# Editing a nanobody against a Hymenobacter barstar domain

The surface this nanobody covers is a patch of strands and adjoining loops on a barstar (barnase inhibitor) domain-containing protein from Hymenobacter. Hydrophobic side chains lie there among arginines and acidic residues.

Target sequence: MSTTYPFLVADLEDQATPGRQQRLLVNLSNMDDYYNVFEKYGFSGSGASWAEHIETILEEHAPALLDHVELLGQGEIFGVYTDGPGATEQFLALIQPIFGDLGSLSKYLSQADPGDFFE

Starting nanobody: EVQLVESGGGLVQPGRSLTLSCAASGFTVSENPMTWYRQAPGKQRELVAFIYIMFIEYADSVKGRFTISRDNAKNSIYLQMNSLRPEDTALYYCAAEDNSGGGVYIIKIYWGQGTQVTVSS

This is the structural model for those sequences.
Amino acid sequence: MSTTYPFLVADLEDQATPGRQQRLLVNLSNMDDYYNVFEKYGFSGSGASWAEHIETILEEHAPALLDHVELLGQGEIFGVYTDGPGATEQFLALIQPIFGDLGSLSKYLSQADPGDFFE
Amino acid sequence: EVQLVESGGGLVQPGRSLTLSCAASGFTVSENPMTWYRQAPGKQRELVAFIYIMFIEYADSVKGRFTISRDNAKNSIYLQMNSLRPEDTALYYCAAEDNSGGGVYIIKIYWGQGTQVTVSS
């Protein structure tokens, strides 16, 4: 499997927007097993739910990275803009091991307090 | 082979509207990210509008004036440009992200040749 799963990574070629040089996307619409894991622990599993959890993880473990990424969640899409390959690599190194494996995701979600999240 | 053909550009007066089209072949627009970019002479290339499934994003400079849309039957995307300004003058490109490499770190991007939009009195 890809080392970026579930993220699709693209170079945007957007020279006018320094904070949006690369983009990571997840299309959640066909990921029922992911929704089931989120819902098991009281989370919606929507794009907004992903953004909230990932922002929390970054705040705790890599707060400097938040200056180099922009998290977007809307409906069944989760997106991240980064200011370049360095930020993308750091994001994936921290987040992909958790979100790329349902067992790891389940373990993380079981430890998260639903009362601390809106989604 | 992937081909993207833009059309609909032209010379218009400020405040008028244009609709750009991008017809794709060798590629399915409904399943993959599609983007409009623009570049004016001496300026940096700018992302204008993006569509993937139901997710749509715009550059701040065009929000409220431009609308991206998709017609799956015609395998095409469109850019409706209203309230055009001289600052919108640029060569507009359609771009498609092809993930046929199956989860690669950087997705290959295909580009059209562009269609010129000139906004001038």
């Amino acid at each position: 499997m890809s080392t970026t799963y579930p993220f699709l990574v693209a170079d945007l070629e957007d020279q006018a927007t320094p904070g949006r040089q690369q983009r990571l996307l997840v299309n959640l619409s066909n990921m029922d097993d992911y929704y089931n894991v989120f819902e098991k622990y009281g989370f919606s599993g929507s794009g907004a739910s992903w953004a909230e959890h990932i922002e929390t993880i970054l705040e705790e473990h890599a707060p400097a990275l938040l200056d180099h990424v922009e998290l977007l969640g809307q409906g069944e899409i989760f997106g991240v803009y980064t200011d370049g390959p360095g930020a993308t690599e750091q994001f994936l190194a921290l987040i992909q091991p958790i979100f790329g494996d349902l067992g790891s995701l389940s373990k993380y979600l079981s430890q998260a307090d639903p009362g601390d999240f809106f989604e | 082979e992937v081909q993207l053909v833009e059309s609909g550009g032209g010379l218009v007066q400020p405040g008028r509207s244009l609709t750009l089209s991008c017809a794709a072949s060798g590629f399915t627009v409904s399943e993959n990210p599609m983007t409009w970019y623009r570049q004016a002479p001496g300026k940096q290339r700018e992302l204008v509008a993006f569509i993937y499934i139901m997710f749509i994003e715009y550059a701040d400079s065009v929000k409220g004036r431009f609308t991206i849309s998709r017609d799956n039957a015609k395998n095409s995307i469109y850019l409706q440009m209203n309230s055009l300004r001289p600052e919108d003058t640029a060569l507009y490109y359609c771009a498609a992200e092809d993930n046929s490499g199956g989860g690669v770190y950087i997705i290959k991007i295909y580009w059209g040749q562009g269609t010129q939009v000139t906004v001038s009195s």

Numbering runs sequentially along each chain, not by an antibody scheme. At the start, the binder's framework meets the target loop from Glu13 to Ala16, while its CDR2 and CDR3 loops reach the strands. Every structure and outcome here is a computed prediction, with no binding measured.

## 1. Glutamate 57 to tyrosine

The binder's Glu57, in CDR2, forms a salt bridge with target Arg20. If it becomes tyrosine, which way does binding move?

Result: Sharply downward, the model predicts. No reliable pose emerges, perhaps because the large ring fits poorly here.

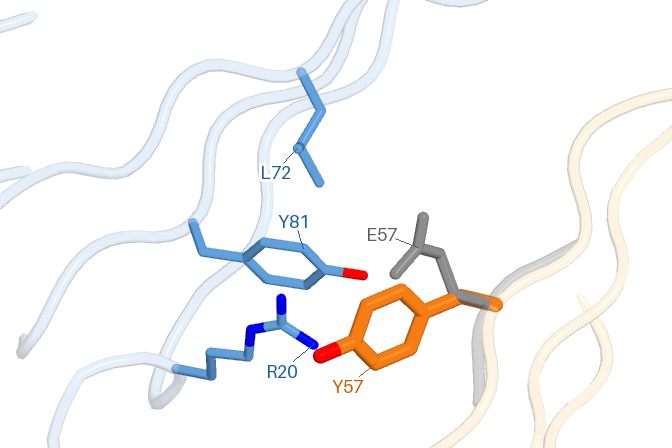
Glutamate 57 (gray) to tyrosine (orange), overlaid on the earlier pose, with target Arg20, Leu72 and Tyr81 in blue. Here and below, any dashes link polar atoms that lie close in one sampled model; the text follows the consensus of the predictions, so the two can differ.

## 2. Glutamate 57 to leucine

How does leucine, replacing the same partner of target Arg20, affect recognition?

Result: Predicted recognition suffers. The pose is uncertain, but leucine presumably gives up the charge pairing without supplying a useful substitute.

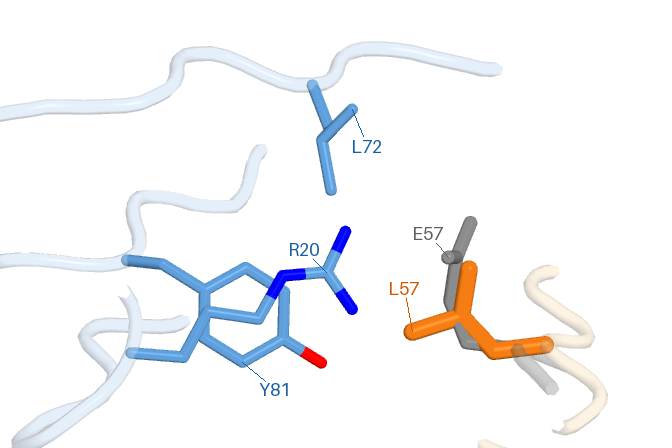
Glutamate 57 to leucine, with target Arg20, Leu72 and Tyr81.

## 3. Tyrosine 105 to glutamine

Tyr105, in CDR3, only grazes target Thr4, Val9, Gln22 and Thr88. Which way does glutamine shift affinity?

Result: Neither way; predicted affinity is about the same. Gln105 brushes target Val9, and the ring seems to contribute little at this stage. The start remains the running best.

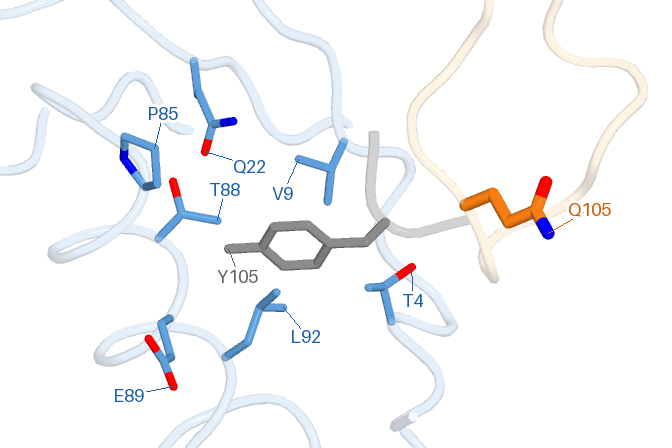
Tyrosine 105 to glutamine, with target Thr4, Val9, Gln22 and Thr88.

## 4. Phenylalanine 50 to histidine

Phe50, in CDR2, rests against target Arg23 and Leu25. What happens to affinity with histidine there?

Result: Predicted affinity falls steeply. The model cannot place the binder confidently. A smaller, more polar ring probably makes a poor partner for leucine and the hydrocarbon stem of arginine.

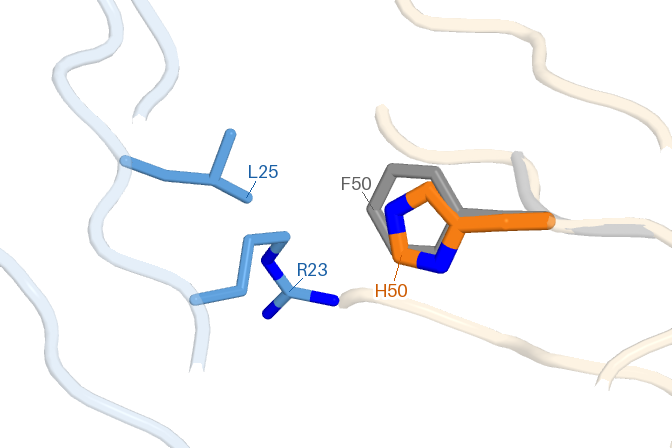
Phenylalanine 50 to histidine, overlaid on the earlier pose, with target Arg23 and Leu25.

## 5. Glutamate 97 to aspartate

Glu97, in CDR3, makes a salt bridge with target Arg23. Where would binding go with aspartate?

Result: Far downward, by prediction, with no dependable pose. Aspartate keeps the charge but is one carbon shorter, which suggests that reach matters.

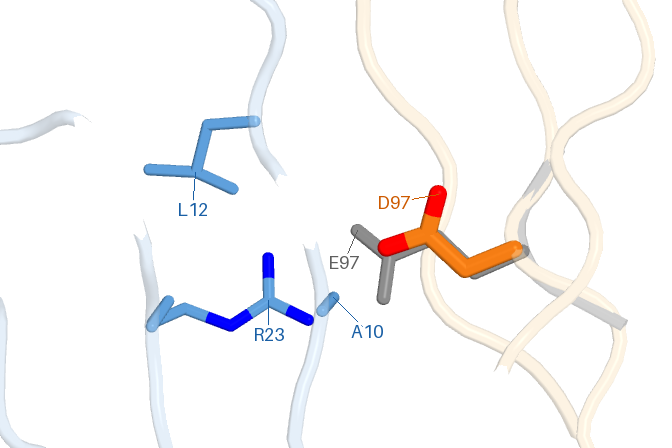
Glutamate 97 to aspartate, overlaid on the earlier pose, with target Ala10, Leu12 and Arg23.

## 6. Methionine 54 to histidine and asparagine 99 to tyrosine

Met54, in CDR2, has no lasting target contact, and Asn99, in CDR3, just brushes target Leu8. What do these two edits do to recognition?

Result: Predicted recognition improves, and both enter the running best. Tyr99 lies against target Leu8 and hydrogen-bonds to target Arg23, while His54 skims target Gln74 and Glu76. The binder's Phe55 also reaches target Gly79, and its Ile56 backbone bonds to target Gln74. Tyrosine seems suited to its partly oily, partly polar surroundings, but neither edit can be credited alone.

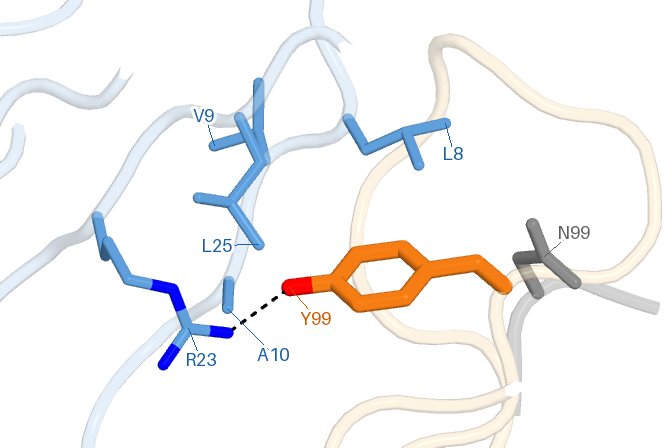
Asparagine 99 to tyrosine, with target Leu8, Val9 and Arg23.

## 7. Isoleucine 107 to alanine

Ile107, in CDR3, touches target Leu8, Val9 and Ala10 in the starting design but has no stable contact in the running best. In which direction does alanine move affinity?

Result: Upward, the model predicts, and the edit is kept. Ala107 sits against target Ala10 and pairs backbone to backbone with target Val9. The binder's Tyr105 gains contact with target Leu8, although CDR2 loses contacts with target Leu72, Gln74 and Gly79. The smaller side chain may let CDR3 settle closer to the strand.

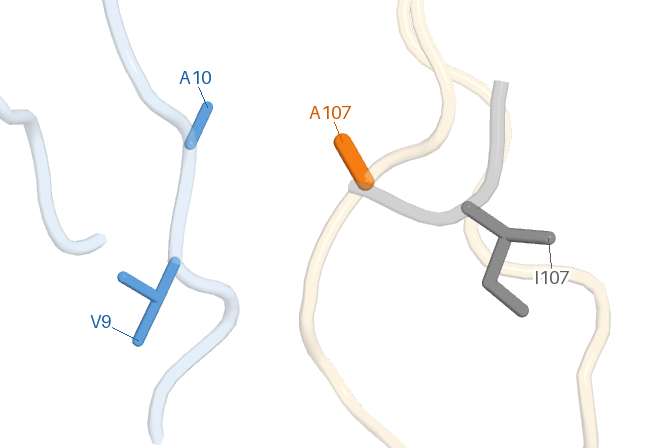
Isoleucine 107 to alanine, with target Val9 and Ala10.

## 8. Tyrosine 99 to phenylalanine

The binder's Tyr99 now leans on target Leu8 and Val9. What happens to affinity when phenylalanine replaces it?

Result: Computed affinity drops sharply, and no convincing pose remains. Only the hydroxyl is missing, so its hydrogen bond to target Arg23, seen in variant 6, may matter, though that bond is not evident in the running best.

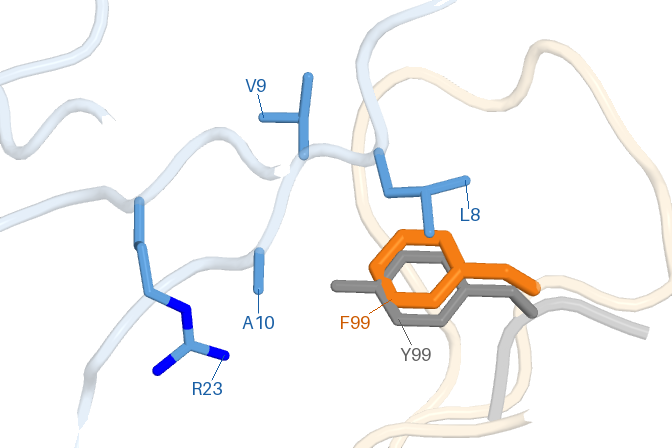
Tyrosine 99 to phenylalanine, with target Leu8, Val9 and Arg23.

## 9. Tyrosine 105 to phenylalanine

The binder's Tyr105 now contacts target Ser2, Tyr5 and Leu8, and shares a backbone hydrogen bond with target Val9. If it becomes phenylalanine, where does binding move?

Result: Probably nowhere; the prediction stays flat and the edit is not kept. Phe105 retains all but the target Ser2 contact, while the framework loses hydrogen bonds to target Gln15. This hydroxyl looks dispensable.

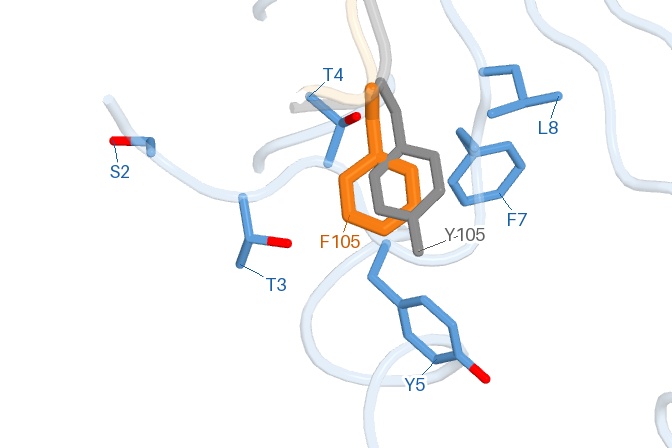
Tyrosine 105 to phenylalanine, with target Ser2, Tyr5 and Leu8.

## 10. Glutamate 57 to phenylalanine

The binder's Glu57 still pairs with target Arg20. How does phenylalanine affect recognition?

Result: Modelled recognition suffers. Phe57 lies against target Arg20, Leu72 and Tyr81, but the salt bridge is gone and the binder's Phe55 leaves target Leu25. The ring may make room for itself at its neighbour's expense.

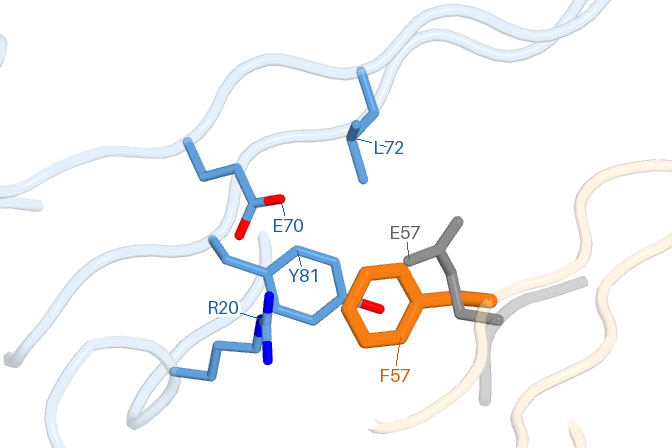
Glutamate 57 to phenylalanine, with target Arg20, Leu72 and Tyr81.

## 11. Valine 104 to aspartate

Val104, in CDR3, makes only glancing contact with target Ser2. Which way does aspartate shift affinity?

Result: Upward; predicted affinity rises, giving a new running best. Asp104 has no consistent target partner in this model, so the contacts do not explain the gain.

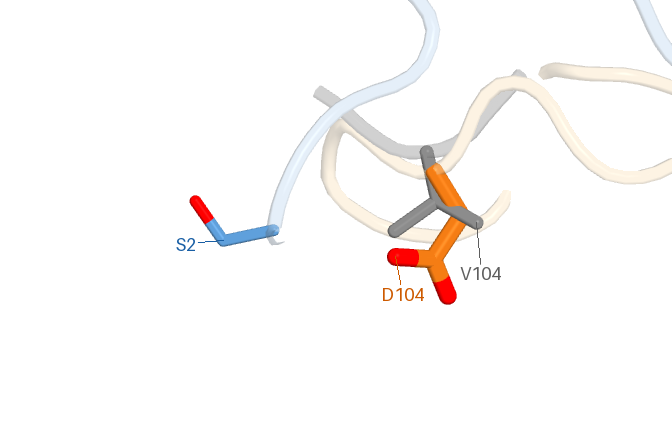
Valine 104 to aspartate, with target Ser2.

## 12. Glutamate 57 to tryptophan

What happens to affinity when tryptophan replaces the binder's Glu57, the salt-bridge partner of target Arg20?

Result: Predicted affinity falls a long way. Trp57 rests on target Arg20, and the binder's Phe55 again loses target Leu25. As with phenylalanine, bulk appears to disturb nearby packing.

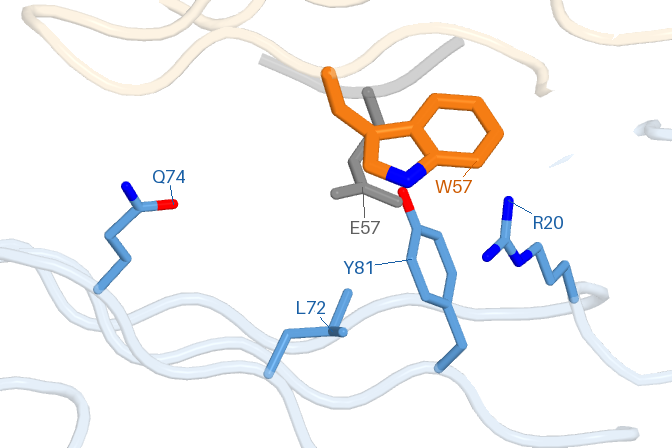
Glutamate 57 to tryptophan, with target Arg20, Leu72, Gln74 and Tyr81.

## 13. Glutamate 97 to isoleucine

The binder's Glu97 remains paired with target Arg23. If the running best acquires isoleucine here, where does binding go?

Result: Steeply downward in the prediction. The binder's Ile97 and Ile106 meet target Ala10, but the salt bridge disappears, as do contacts from its Glu46 and Tyr105. Together with the aspartate variant, this suggests the position needs both charge and length.

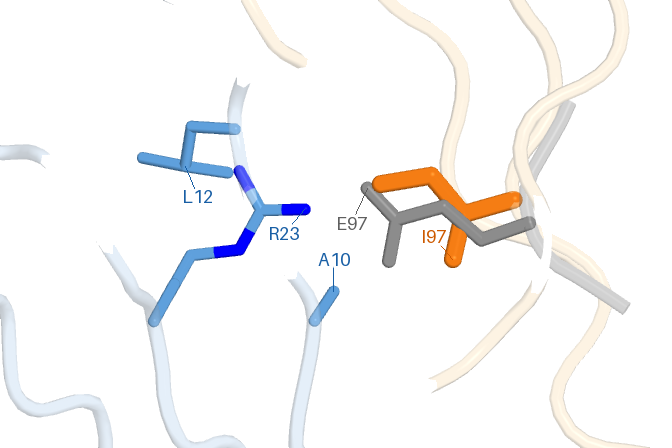
Glutamate 97 to isoleucine, with target Ala10, Leu12 and Arg23.

## 14. Proline 33 to leucine

Pro33, in CDR1, lightly touches target Arg23 and Leu25. What does leucine do to recognition?

Result: Predicted recognition suffers badly. Leu33 presses on target Arg23, the binder's Tyr105 shifts partners, and the framework loses contacts with target Asp14 and Ala16. A larger side chain, or the loss of proline's rigidity, may change how the whole binder sits.

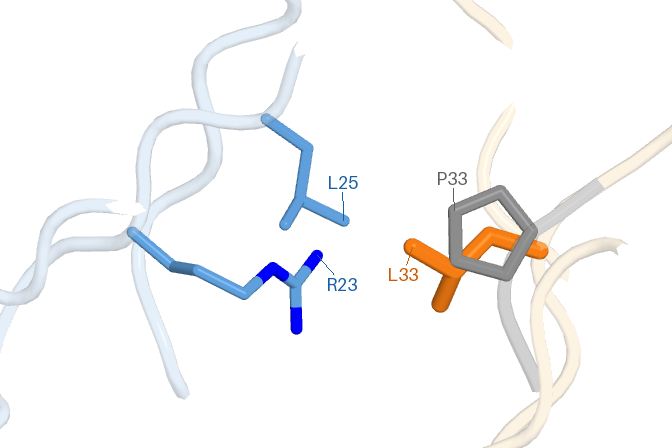
Proline 33 to leucine, with target Arg23 and Leu25.

## 15. Phenylalanine 55 to asparagine and glutamate 57 to leucine

In CDR2, Phe55 nestles among target Leu25, Leu72, Gln74 and Ile77, while Glu57 pairs with target Arg20. Which way do the two edits move affinity?

Result: Downward; expected affinity drops greatly, with no trustworthy pose. Removing a ring from a hydrophobic patch is plausibly costly, but Leu57 is also unfavorable alone in variant 2, so the share due to Asn55 is unknown.

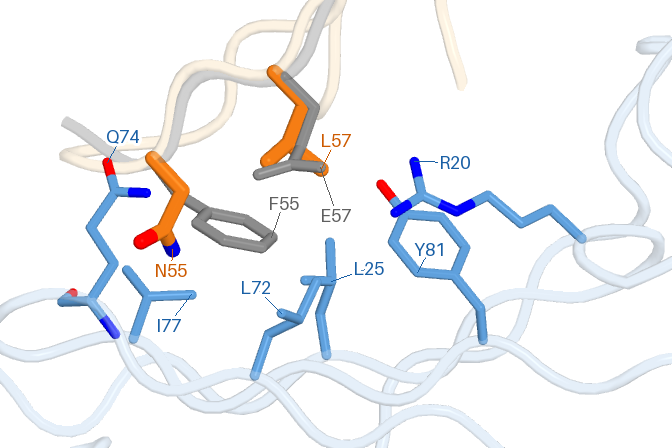
Phenylalanine 55 to asparagine and glutamate 57 to leucine, overlaid on the earlier pose, with target Arg20, Leu25, Leu72 and Ile77.

## 16. Glutamate 57 to threonine

What happens to affinity when the binder's Glu57, still bridged to target Arg20, becomes threonine?

Result: Predicted affinity rises, and the edit joins the running best. Thr57 sits against target Tyr81 and hydrogen-bonds to it. The binder's Tyr58 backbone now bonds to target Arg20, its Leu47 reaches target Leu12, and its Phe55 regains target Gly79. A small polar residue apparently allows a closer fit that outweighs the lost salt bridge.

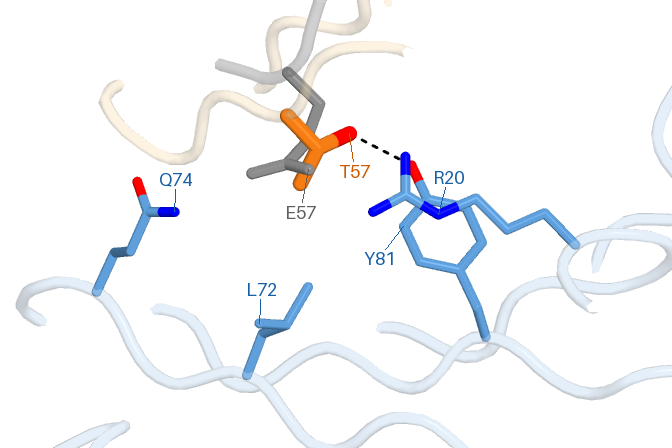
Glutamate 57 to threonine, with target Arg20, Leu72, Gln74 and Tyr81.

## 17. Threonine 57 to tyrosine

The binder's Thr57 touches and hydrogen-bonds to target Tyr81. Where would binding move with tyrosine, which also carries a hydroxyl?

Result: Far downward, the model predicts. Tyr57 lies on target Arg20 instead, and binder contacts with target Leu12, Gln74 and Gly79 are lost. A hydroxyl seems no help here when carried on a large ring.

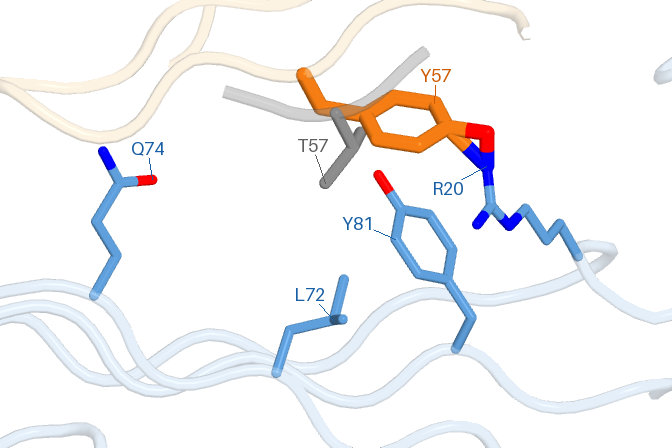
Threonine 57 to tyrosine, with target Arg20, Leu72, Gln74 and Tyr81.

## What this target wants

The overall best is variant 16, predicted to be far better than the start. It carries methionine 54 to histidine, glutamate 57 to threonine, asparagine 99 to tyrosine, valine 104 to aspartate and isoleucine 107 to alanine.

Final nanobody: EVQLVESGGGLVQPGRSLTLSCAASGFTVSENPMTWYRQAPGKQRELVAFIYIHFITYADSVKGRFTISRDNAKNSIYLQMNSLRPEDTALYYCAAEDYSGGGDYIAKIYWGQGTQVTVSS

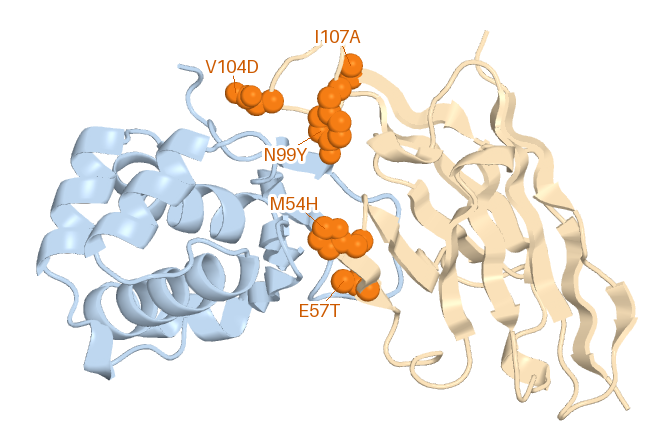
The final complex, with the target pale blue, the binder pale orange and the changed side chains as orange spheres.

In CDR2, the predictions favor aromatic rings over the hydrophobic patch around target Leu25 and Ile77, supplied by Phe50, Phe55 and the untested Tyr52. Beside them, binder position 57 does best with small, polar threonine facing target Tyr81.

In CDR3, they favor a full-length glutamate at 97 and a tyrosine at 99, both engaging target Arg23. Alanine is preferred to isoleucine at 107, and position 105 tolerates the changes tried. In the final model, the binder's Asp104 and Ile106 pair with target Val9 through their backbones. The unedited framework, including Tyr37, Arg45, Leu47 and Trp111, holds the target loop around Glu13.

The predictions argue against leucine or aromatic rings at binder position 57, leucine at 33, histidine at 50, a shorter or uncharged side chain at 97, and removing the hydroxyl at 99.